Shaping a nanobody against a PqqD family protein

The nanobody covers a surface where strands lie beside helices on its target, a PqqD family protein from Chloroflexota. The surface offers an exposed stretch of backbone, a patch of nonpolar side chains and a largely acidic rim. All structures and binding changes described here are computational predictions, not measurements.

Target sequence: MTQHLERTYIRRRSDVASRIIEGEAIIVKIKTGENYSLNRVGALVWQMADGTHTLVDIVTAIMDRYDITVDQAQADLSELVSELEREQLVEVGEAPLHS

Starting nanobody: DVQLVESGGGLVQAGGSLRLSCAASGFTFGTAIMYWGRQAPGKGREWVSGISRFGGFIAYASSVKGRFTISRDNAKNTLYLQMNNLKPEDTALYYCVKGSKDDDHLYLKDDDFSYWGQGTQVTVSS

Folding the sequences together gives this model.
């Protein structure tokens, strides 16, 4: 999946509930009870998935907090976003996702 | 050939713990989504948990949420399942499952198993 980092936005879907516990995310689909967890890096991505941050913004935040290369951060983020979308936990768009 | 060899099963009292391991070979372990499944006597196969390639994105069946922890060590080509607070209904043959595609879901339905091992028996006595 080709993603244009500078114009791609993600937003947590309204039909999931989530909580951050010790820097990790616990996520539950409200209707089905399907549950997920994300490690600390994934939880940072999840917290920023409010429809107002681009993937470039998120890569920058990851690199500010973790000692990894830009190439690795971009690859890891792109894969995680695809996984979150596949599990129907986030929406992805090419413009800010305001309500 | 894909080979998945489970170990760590046994007999345990209710409330006890076990840690299962799955040694994987015949494929590049770090490129596959991995799962644990189980089959109780006389029942169909049940998906238990799935874990992303990096180990940072995980899904659990509601029946094991909060009690089981899936993990992986890609350097050792090994998948793990830590099972705590075991209950008699957890009695089953446990097997690890290899995902087959980049677009496999983390939350896997019961009838969509690609590759699975021989299994390791877990028996929980009351």
């Amino acid at each position: 999946m080709t993603q244009h980092l500078e114009r791609t936005y993600i937003r947590r879907r309204s039909d999931v509930a989530s909580r951050i516990i010790e820097g990790e995310a616990i996520i539950v689909k409200i209707k089905t009870g399907e549950n997920y967890s994300l490690n600390r890096v994934g939880a940072l991505v999840w917290q920023m998935a409010d429809g107002t941050h681009t993937l470039v913004d998120i890569v920058t935040a990851i690199m500010d907090r973790y000692d990894i290369t830009v190439d690795q951060a971009q690859a890891d983020l792109s894969e995680l976003v695809s996984e979150l979308e596949r599990e129907q936990l986030v929406e992805v768009g090419e413009a800010p996702l305001h309500s | 050939d894909v080979q998945l060899v489970e170990s760590g099963g046994g007999l345990v009292q209710a409330g006890g713990s076990l840690r299962l391991s799955c040694a994987a070979s015949g494929f590049t372990f770090g490129t596959a989504i991995m799962y644990w499944g189980r089959q109780a006597p006389g029942k169909g196969r049940e998906w238990v948990s799935g874990i992303s390639r990096f180990g940072g994105f995980i899904a659990y069946a509601s029946s094991v949420k909060g009690r089981f922890t899936i993990s992986r060590d890609n350097a050792k080509n090994t998948l793990y399942l830590q099972m705590n607070n075991l209950k008699p209904e957890d009695t089953a043959l446990y097997y690890c499952v290899k995902g087959s595609k980049d677009d496999d879901h983390l939350y896997l339905k019961d009838d969509d198993f690609s590759y699975w091992g021989q299994g390791t028996q877990v028996t929980v006595s009351s």

Numbering is sequential along each chain and follows no antibody scheme. At the start, the binder's Gly56 and Ile58 in CDR2 and Tyr60 in the framework pair their backbones with target Asn39, Ser37 and Asn35, respectively. Binder Phe57 lies in the nonpolar patch, and binder Arg53 forms a salt bridge with target Glu79. CDR3 reaches the target's Glu34 and Tyr36 on a strand and its Arg86 and Glu87 on a helix. Each round modifies the incumbent, the best design so far.

Round 1 makes the CDR2 swaps I58T and A59Y, a change predicted to hurt binding severely. In the incumbent, Ile58 pairs with target Ser37 and Ala59 rests against target Tyr36. The variant cannot be placed reliably, so its contacts are unknown. A tyrosine may be too large for the alanine's place, but the two swaps cannot be separated.

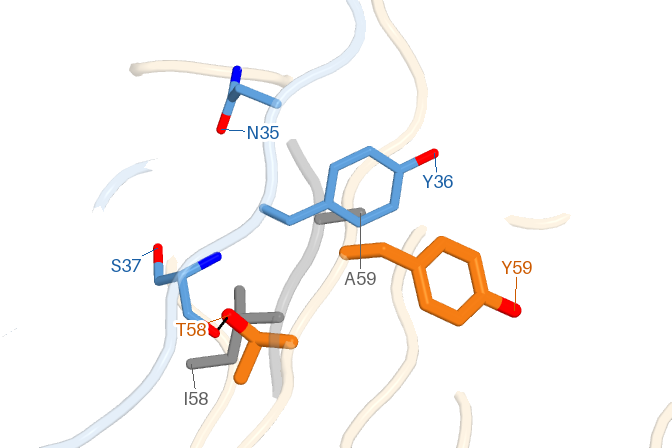
I58T and A59Y beside target Asn35, Tyr36 and Ser37, with old side chains gray, new ones orange and target residues blue. In every panel, a dashed line is a polar contact in that particular model; the discussion ignores those that don't recur across predictions.

Round 2 combines S52R and G56H in CDR2. According to the prediction, this variant binds far worse than the incumbent. Binder Ser52 only grazes target Glu83, while Gly56 bonds to the backbone of target Asn39. Both swaps add considerable bulk, but with no dependable arrangement for the variant, contacts cannot explain the loss.

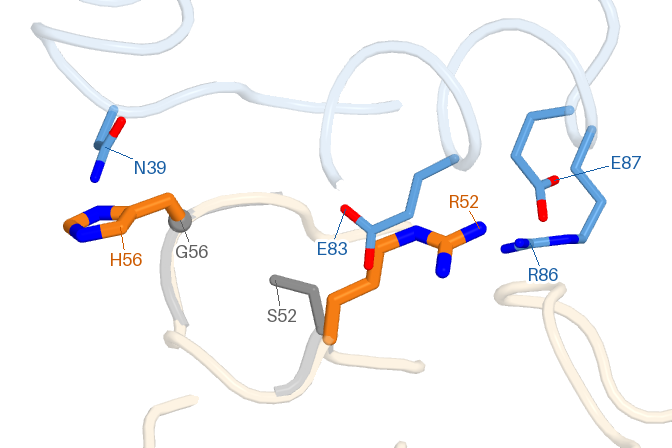
S52R and G56H, with the variant laid onto the earlier design's pose, near target Asn39, Glu83, Arg86 and Glu87.

In round 3, the CDR2 swaps F54L and I58S seem to help predicted binding. Binder Phe54 leans on target Glu79, whereas Leu54 meets Asp76, about a helical turn away. Binder Ser58 keeps the backbone bond to target Ser37, which evidently does not need isoleucine's side chain. Either swap could supply the gain, and both are carried forward.

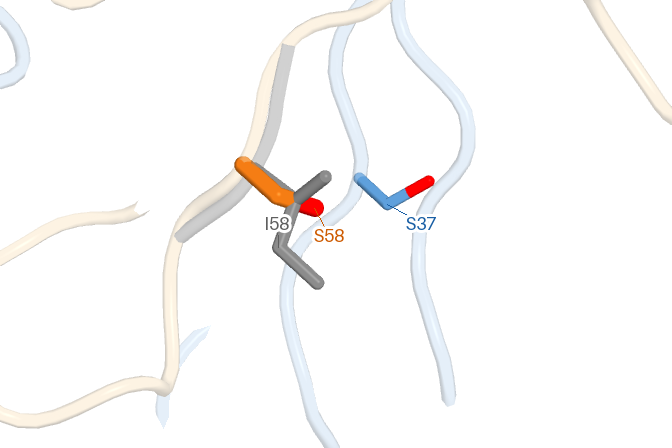
I58S opposite target Ser37.

Round 4 introduces S52G and F57L in CDR2. Under this variant, interaction with the target is expected to be favoured, and it becomes the incumbent. Like the serine, Gly52 hardly reaches target Glu83. Leu57 retains the ring's contacts with target Tyr36, Leu38, Glu83, Leu84 and Leu89, but gives up Leu80 and Glu87. Binder Arg53 and Asp104 gain backbone hydrogen bonds to target Glu83 and Arg86, respectively, suggesting that the smaller residues let both loops settle against the helix.

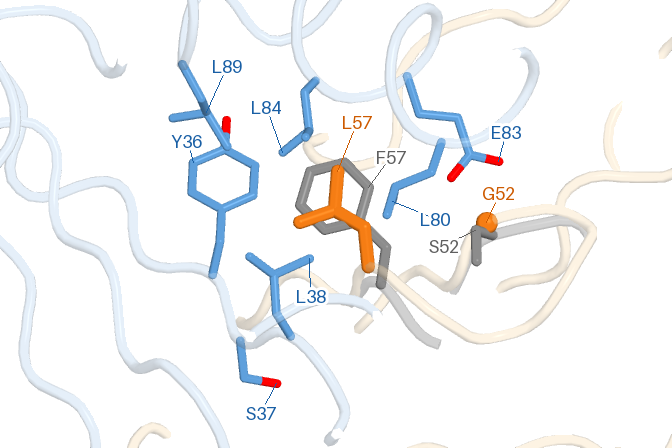
S52G and F57L with target Tyr36, Leu38, Leu80, Glu83, Leu84 and Leu89.

Round 5 pairs G56L with the reversion L57F. Per the model, these swaps probably leave affinity about the same, so the incumbent stays. Binder Leu56 keeps the backbone bond to target Asn39 and adds side-chain contact with Asn39 and Val41. Binder Phe57 recovers target Leu80 and Glu87. At that glutamate, binder His105 gains a hydrogen bond while Leu106 loses its packing, so gains and losses may cancel.

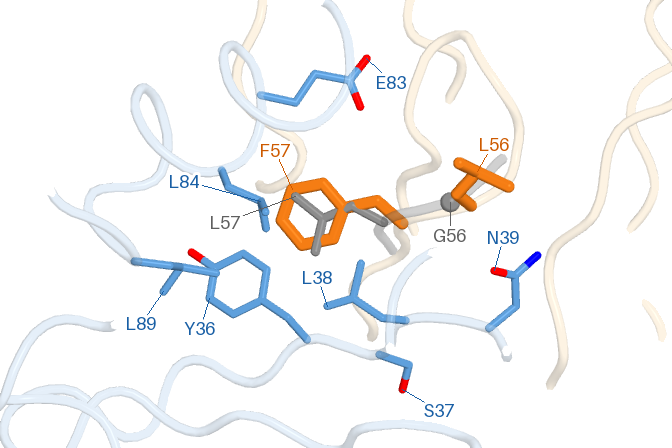
G56L and L57F among target Tyr36, Leu38, Asn39, Glu83, Leu84 and Leu89.

Round 6 makes G55P in CDR2 and L106W in CDR3, a change computed to hurt binding greatly. In the incumbent, Gly55 skims target Asn39, and Leu106 lies against target Glu87 and bonds to it through the backbone. The variant has no trustworthy placement. Proline's restricted backbone or tryptophan's bulk could be responsible.

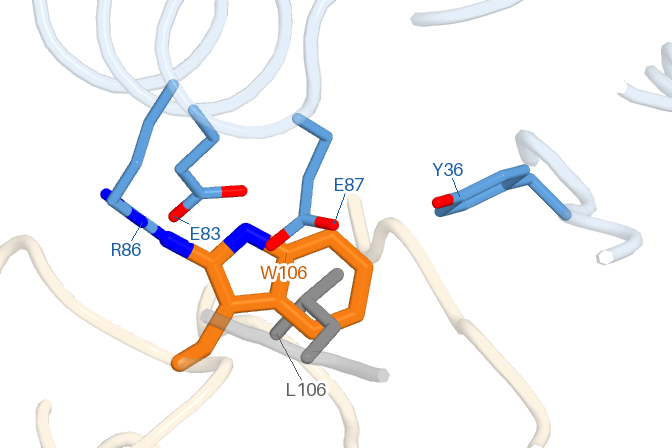
L106W near target Tyr36, Glu83, Arg86 and Glu87.

Round 7 brings A59P in CDR2 and Y107R in CDR3. The prediction has this variant binding worse than the incumbent. Binder Pro59 still touches target Tyr36. Where Tyr107 rests on target Glu34 and Tyr36, Arg107 forms salt bridges with Glu34 and Glu87 and a hydrogen bond to Tyr36. However, the backbone pairing with target Asn39 slips from binder Gly56 to Gly55, a rearrangement that may outweigh the well-matched charges.

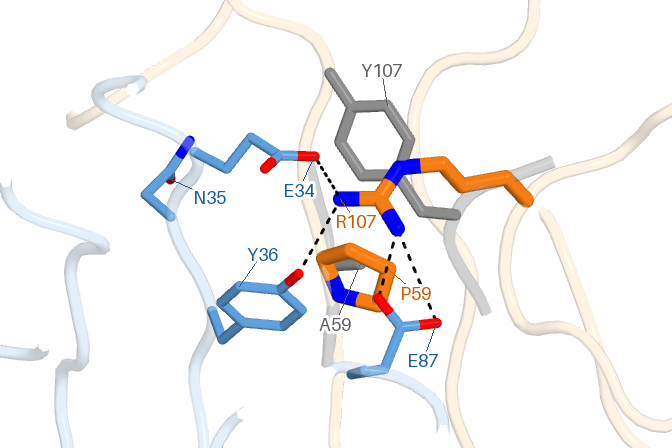
A59P and Y107R, with the old binder laid onto the new pose, beside target Glu34, Asn35, Tyr36 and Glu87.

In round 8, G55L in CDR2 and D104Q in CDR3 seem to hurt modelled binding badly. Unlike the glycine, Leu55 reaches target Val41, Asp76 and Leu80. Gln104 keeps the aspartate's contacts with target Arg86 and adds a hydrogen bond. Yet binder Gly56 loses its pairing with target Asn39, suggesting that the leucine fits only by displacing the loop.

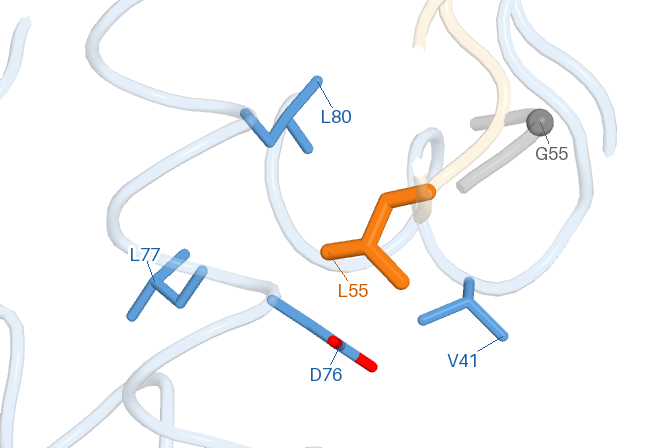
G55L, with the old binder laid onto the new pose, near target Val41, Asp76, Leu77 and Leu80.

Round 9 couples G55L with D104Y. Under this variant, interaction is predicted to be strongly disfavoured. Binder Tyr104 lies against target Arg86 without the aspartate's backbone bond. Leu55 contacts target Asp76 and Leu80 and makes a backbone hydrogen bond to Asn39, but binder Gly56 again loses its pairing. The repetition casts suspicion on the leucine, although it is not tested alone.

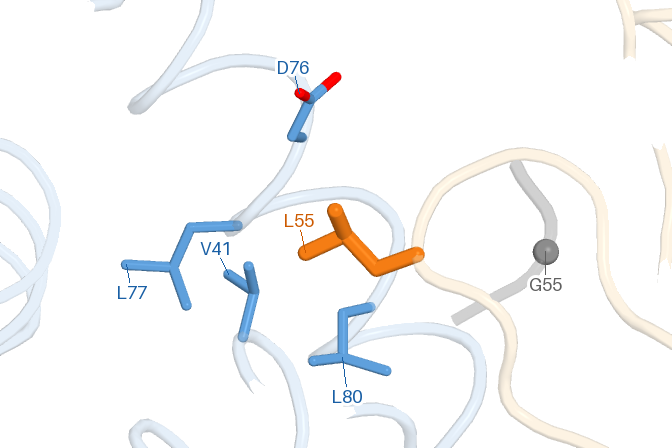
G55L beside target Val41, Asp76, Leu77 and Leu80, with the old binder superimposed on the new pose.

Round 10 makes G56H in CDR2 and Y107I in CDR3. Per the model, the pair probably boosts affinity, and both swaps enter the incumbent. His56 preserves the backbone pairing with target Asn39, adds a hydrogen bond to it, and nestles against Asn39, Val41 and Leu80. A polar ring plausibly suits this mixture of amide and hydrocarbon. Ile107 keeps contact with target Glu34 but leaves Tyr36. At target Asn35, binder Lys65 gains a hydrogen bond as Tyr60 loses one.

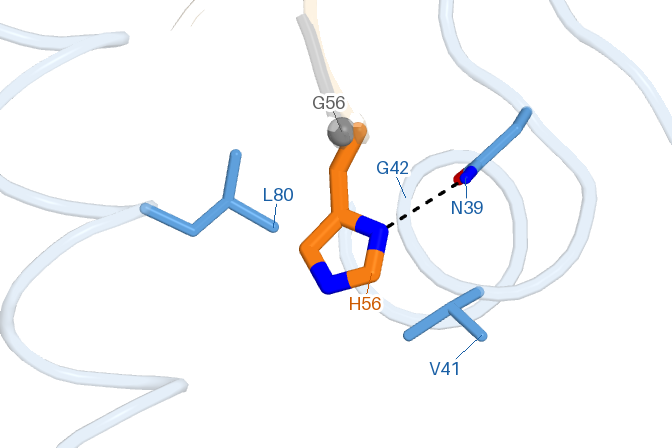
G56H with target Asn39, Val41, Gly42 and Leu80.

Round 11 makes G52A in CDR2 and L106F in CDR3, and the change is expected to hurt binding sharply. Ala52 remains at the fringe of target Glu83, while Phe106 loses the leucine's backbone bond and close contact with target Glu87. The backbone bonds that binder Arg53 and Asp104 acquire in round 4 vanish, as does the contact of Leu57 with target Leu89. Added bulk at either position may push the loops off the helix.

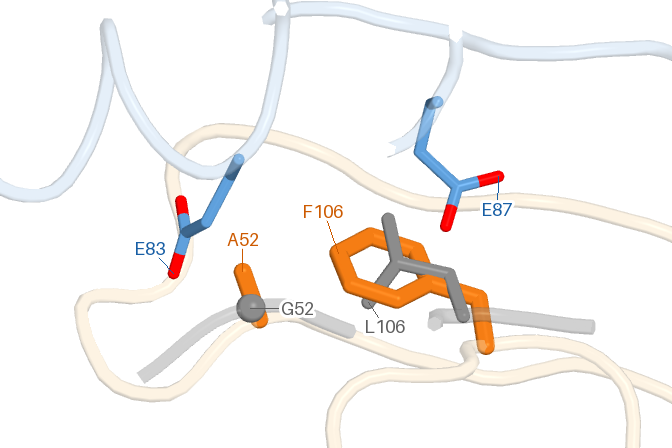
G52A and L106F near target Glu83 and Glu87.

Round 12 combines G30S in CDR1 with H105S in CDR3. According to the prediction, the variant binds much as the incumbent does, and it is not kept. Binder position 30 makes no lasting contact in either form. His105 hydrogen-bonds to target Glu87 and the backbone of Arg86, whereas Ser105 only brushes Glu87. Binder Asp104 also loses its backbone bond to target Arg86. The contacts do not explain why these losses cost so little.

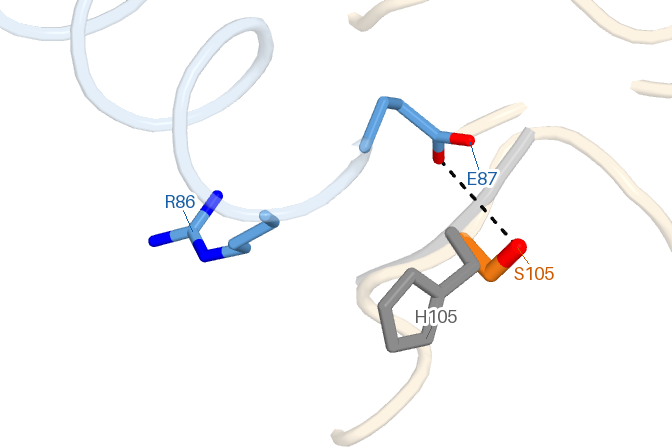
H105S beside target Arg86 and Glu87.

In round 13, G52R in CDR2 and K109H in CDR3 appear to do great harm to predicted binding. Arg52 turns a marginal contact into salt bridges with target Glu83 and Glu87, but brings its positive charge close to target Arg86. His109 loses the lysine's salt bridge with target Glu34, and binder Arg53 and Asp104 again lose their backbone bonds to the helix. With rounds 2 and 11, this suggests little room at position 52.

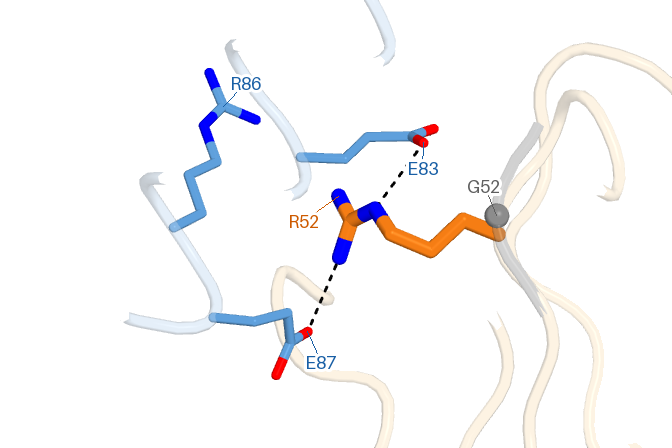
G52R among target Glu83, Arg86 and Glu87.

Round 14 pairs A32Y in CDR1 with H105S. Under this variant, interaction is expected to be essentially unaffected, and the incumbent stands. Neither Ala32 nor Tyr32 steadily engages the target. Binder Ser105 now bonds to target Glu87 but lacks the histidine's hold on Arg86, and binder Leu57 loses contact with target Leu89. Again the histidine appears dispensable.

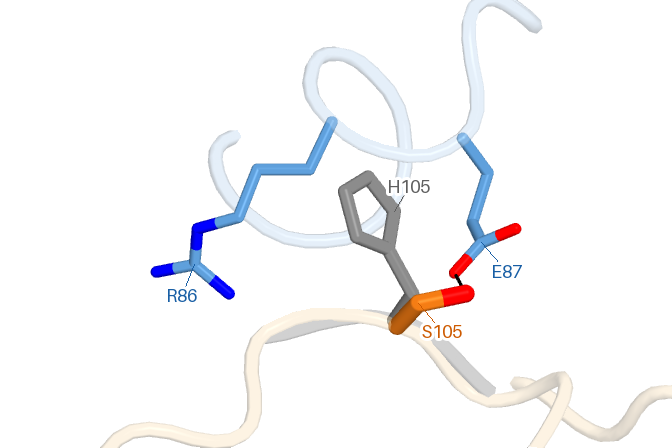
H105S with target Arg86 and Glu87.

Round 15 makes H56Y and L57V in CDR2. Per the model, they probably do not appreciably alter affinity, and neither is retained. Tyr56 keeps the backbone pairing and the histidine's packing partners, but trades the additional hydrogen bond to target Asn39 for one to Asp76. The shorter Val57 loses target Tyr36 and Leu89 while gaining Leu80, and binder Gly55 loses a backbone bond to target Asn39. This patch apparently accepts several fillings.

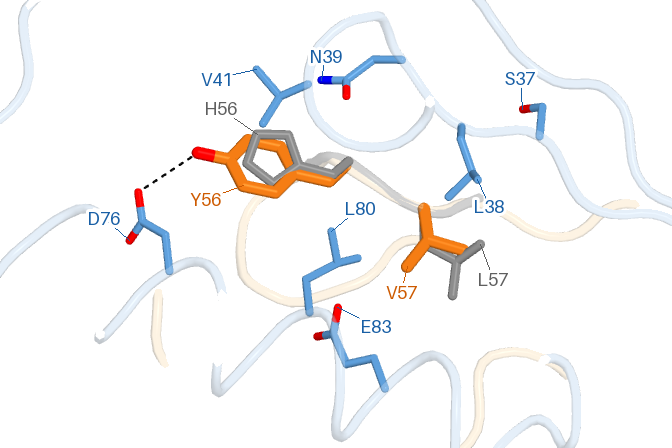
H56Y and L57V with target Leu38, Asn39, Val41, Asp76, Leu80 and Glu83.

Round 16 joins G55L in CDR2 to K109R in CDR3, a change predicted to hurt binding heavily. Leu55 loses the glycine's backbone bond to target Asn39. Arg109, though still positive, loses the salt bridge with target Glu34. Binder Leu57 also parts from target Leu89, and binder Lys65 loses its hydrogen bond to target Asn35. Either swap may contribute.

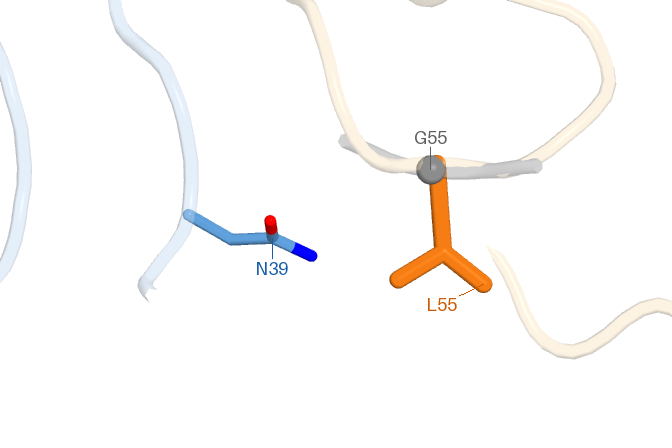
G55L next to target Asn39.

The best design overall is that of round 10, carrying S52G, F54L, G56H, F57L, I58S and Y107I. It is predicted to bind far better than the start, with a confidently modelled interface.

Final nanobody: DVQLVESGGGLVQAGGSLRLSCAASGFTFGTAIMYWGRQAPGKGREWVSGIGRLGHLSAYASSVKGRFTISRDNAKNTLYLQMNNLKPEDTALYYCVKGSKDDDHLILKDDDFSYWGQGTQVTVSS

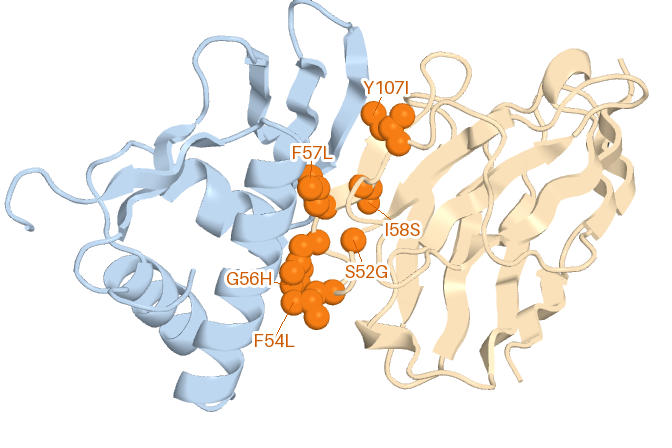
The final complex, with the target pale blue, the binder pale orange and side chains that differ from the start as orange spheres.

The predictions favour a binder whose positions 56, 58 and 60 pair with the backbone of target Asn39, Ser37 and Asn35, with serine sufficient at 58. Position 56 suits a ring that can both pack and hydrogen-bond, and 57 a nonpolar side chain facing target Leu38 and Leu84. Along the acidic rim, the favoured design keeps positive Arg53 and Lys109 and aliphatic Leu54, Leu106 and Ile107, while binder positions 30, 32 and 105 appear tolerant.

Because the swaps come in pairs, individual preferences remain inferences. Even so, the predictions favour glycine at binder positions 52 and 55, and disfavour variants with a large aromatic at 106 or with tyrosine or proline at 59. Extra salt bridges or packing bring no predicted gain in variants that disturb the existing backbone hydrogen bonds.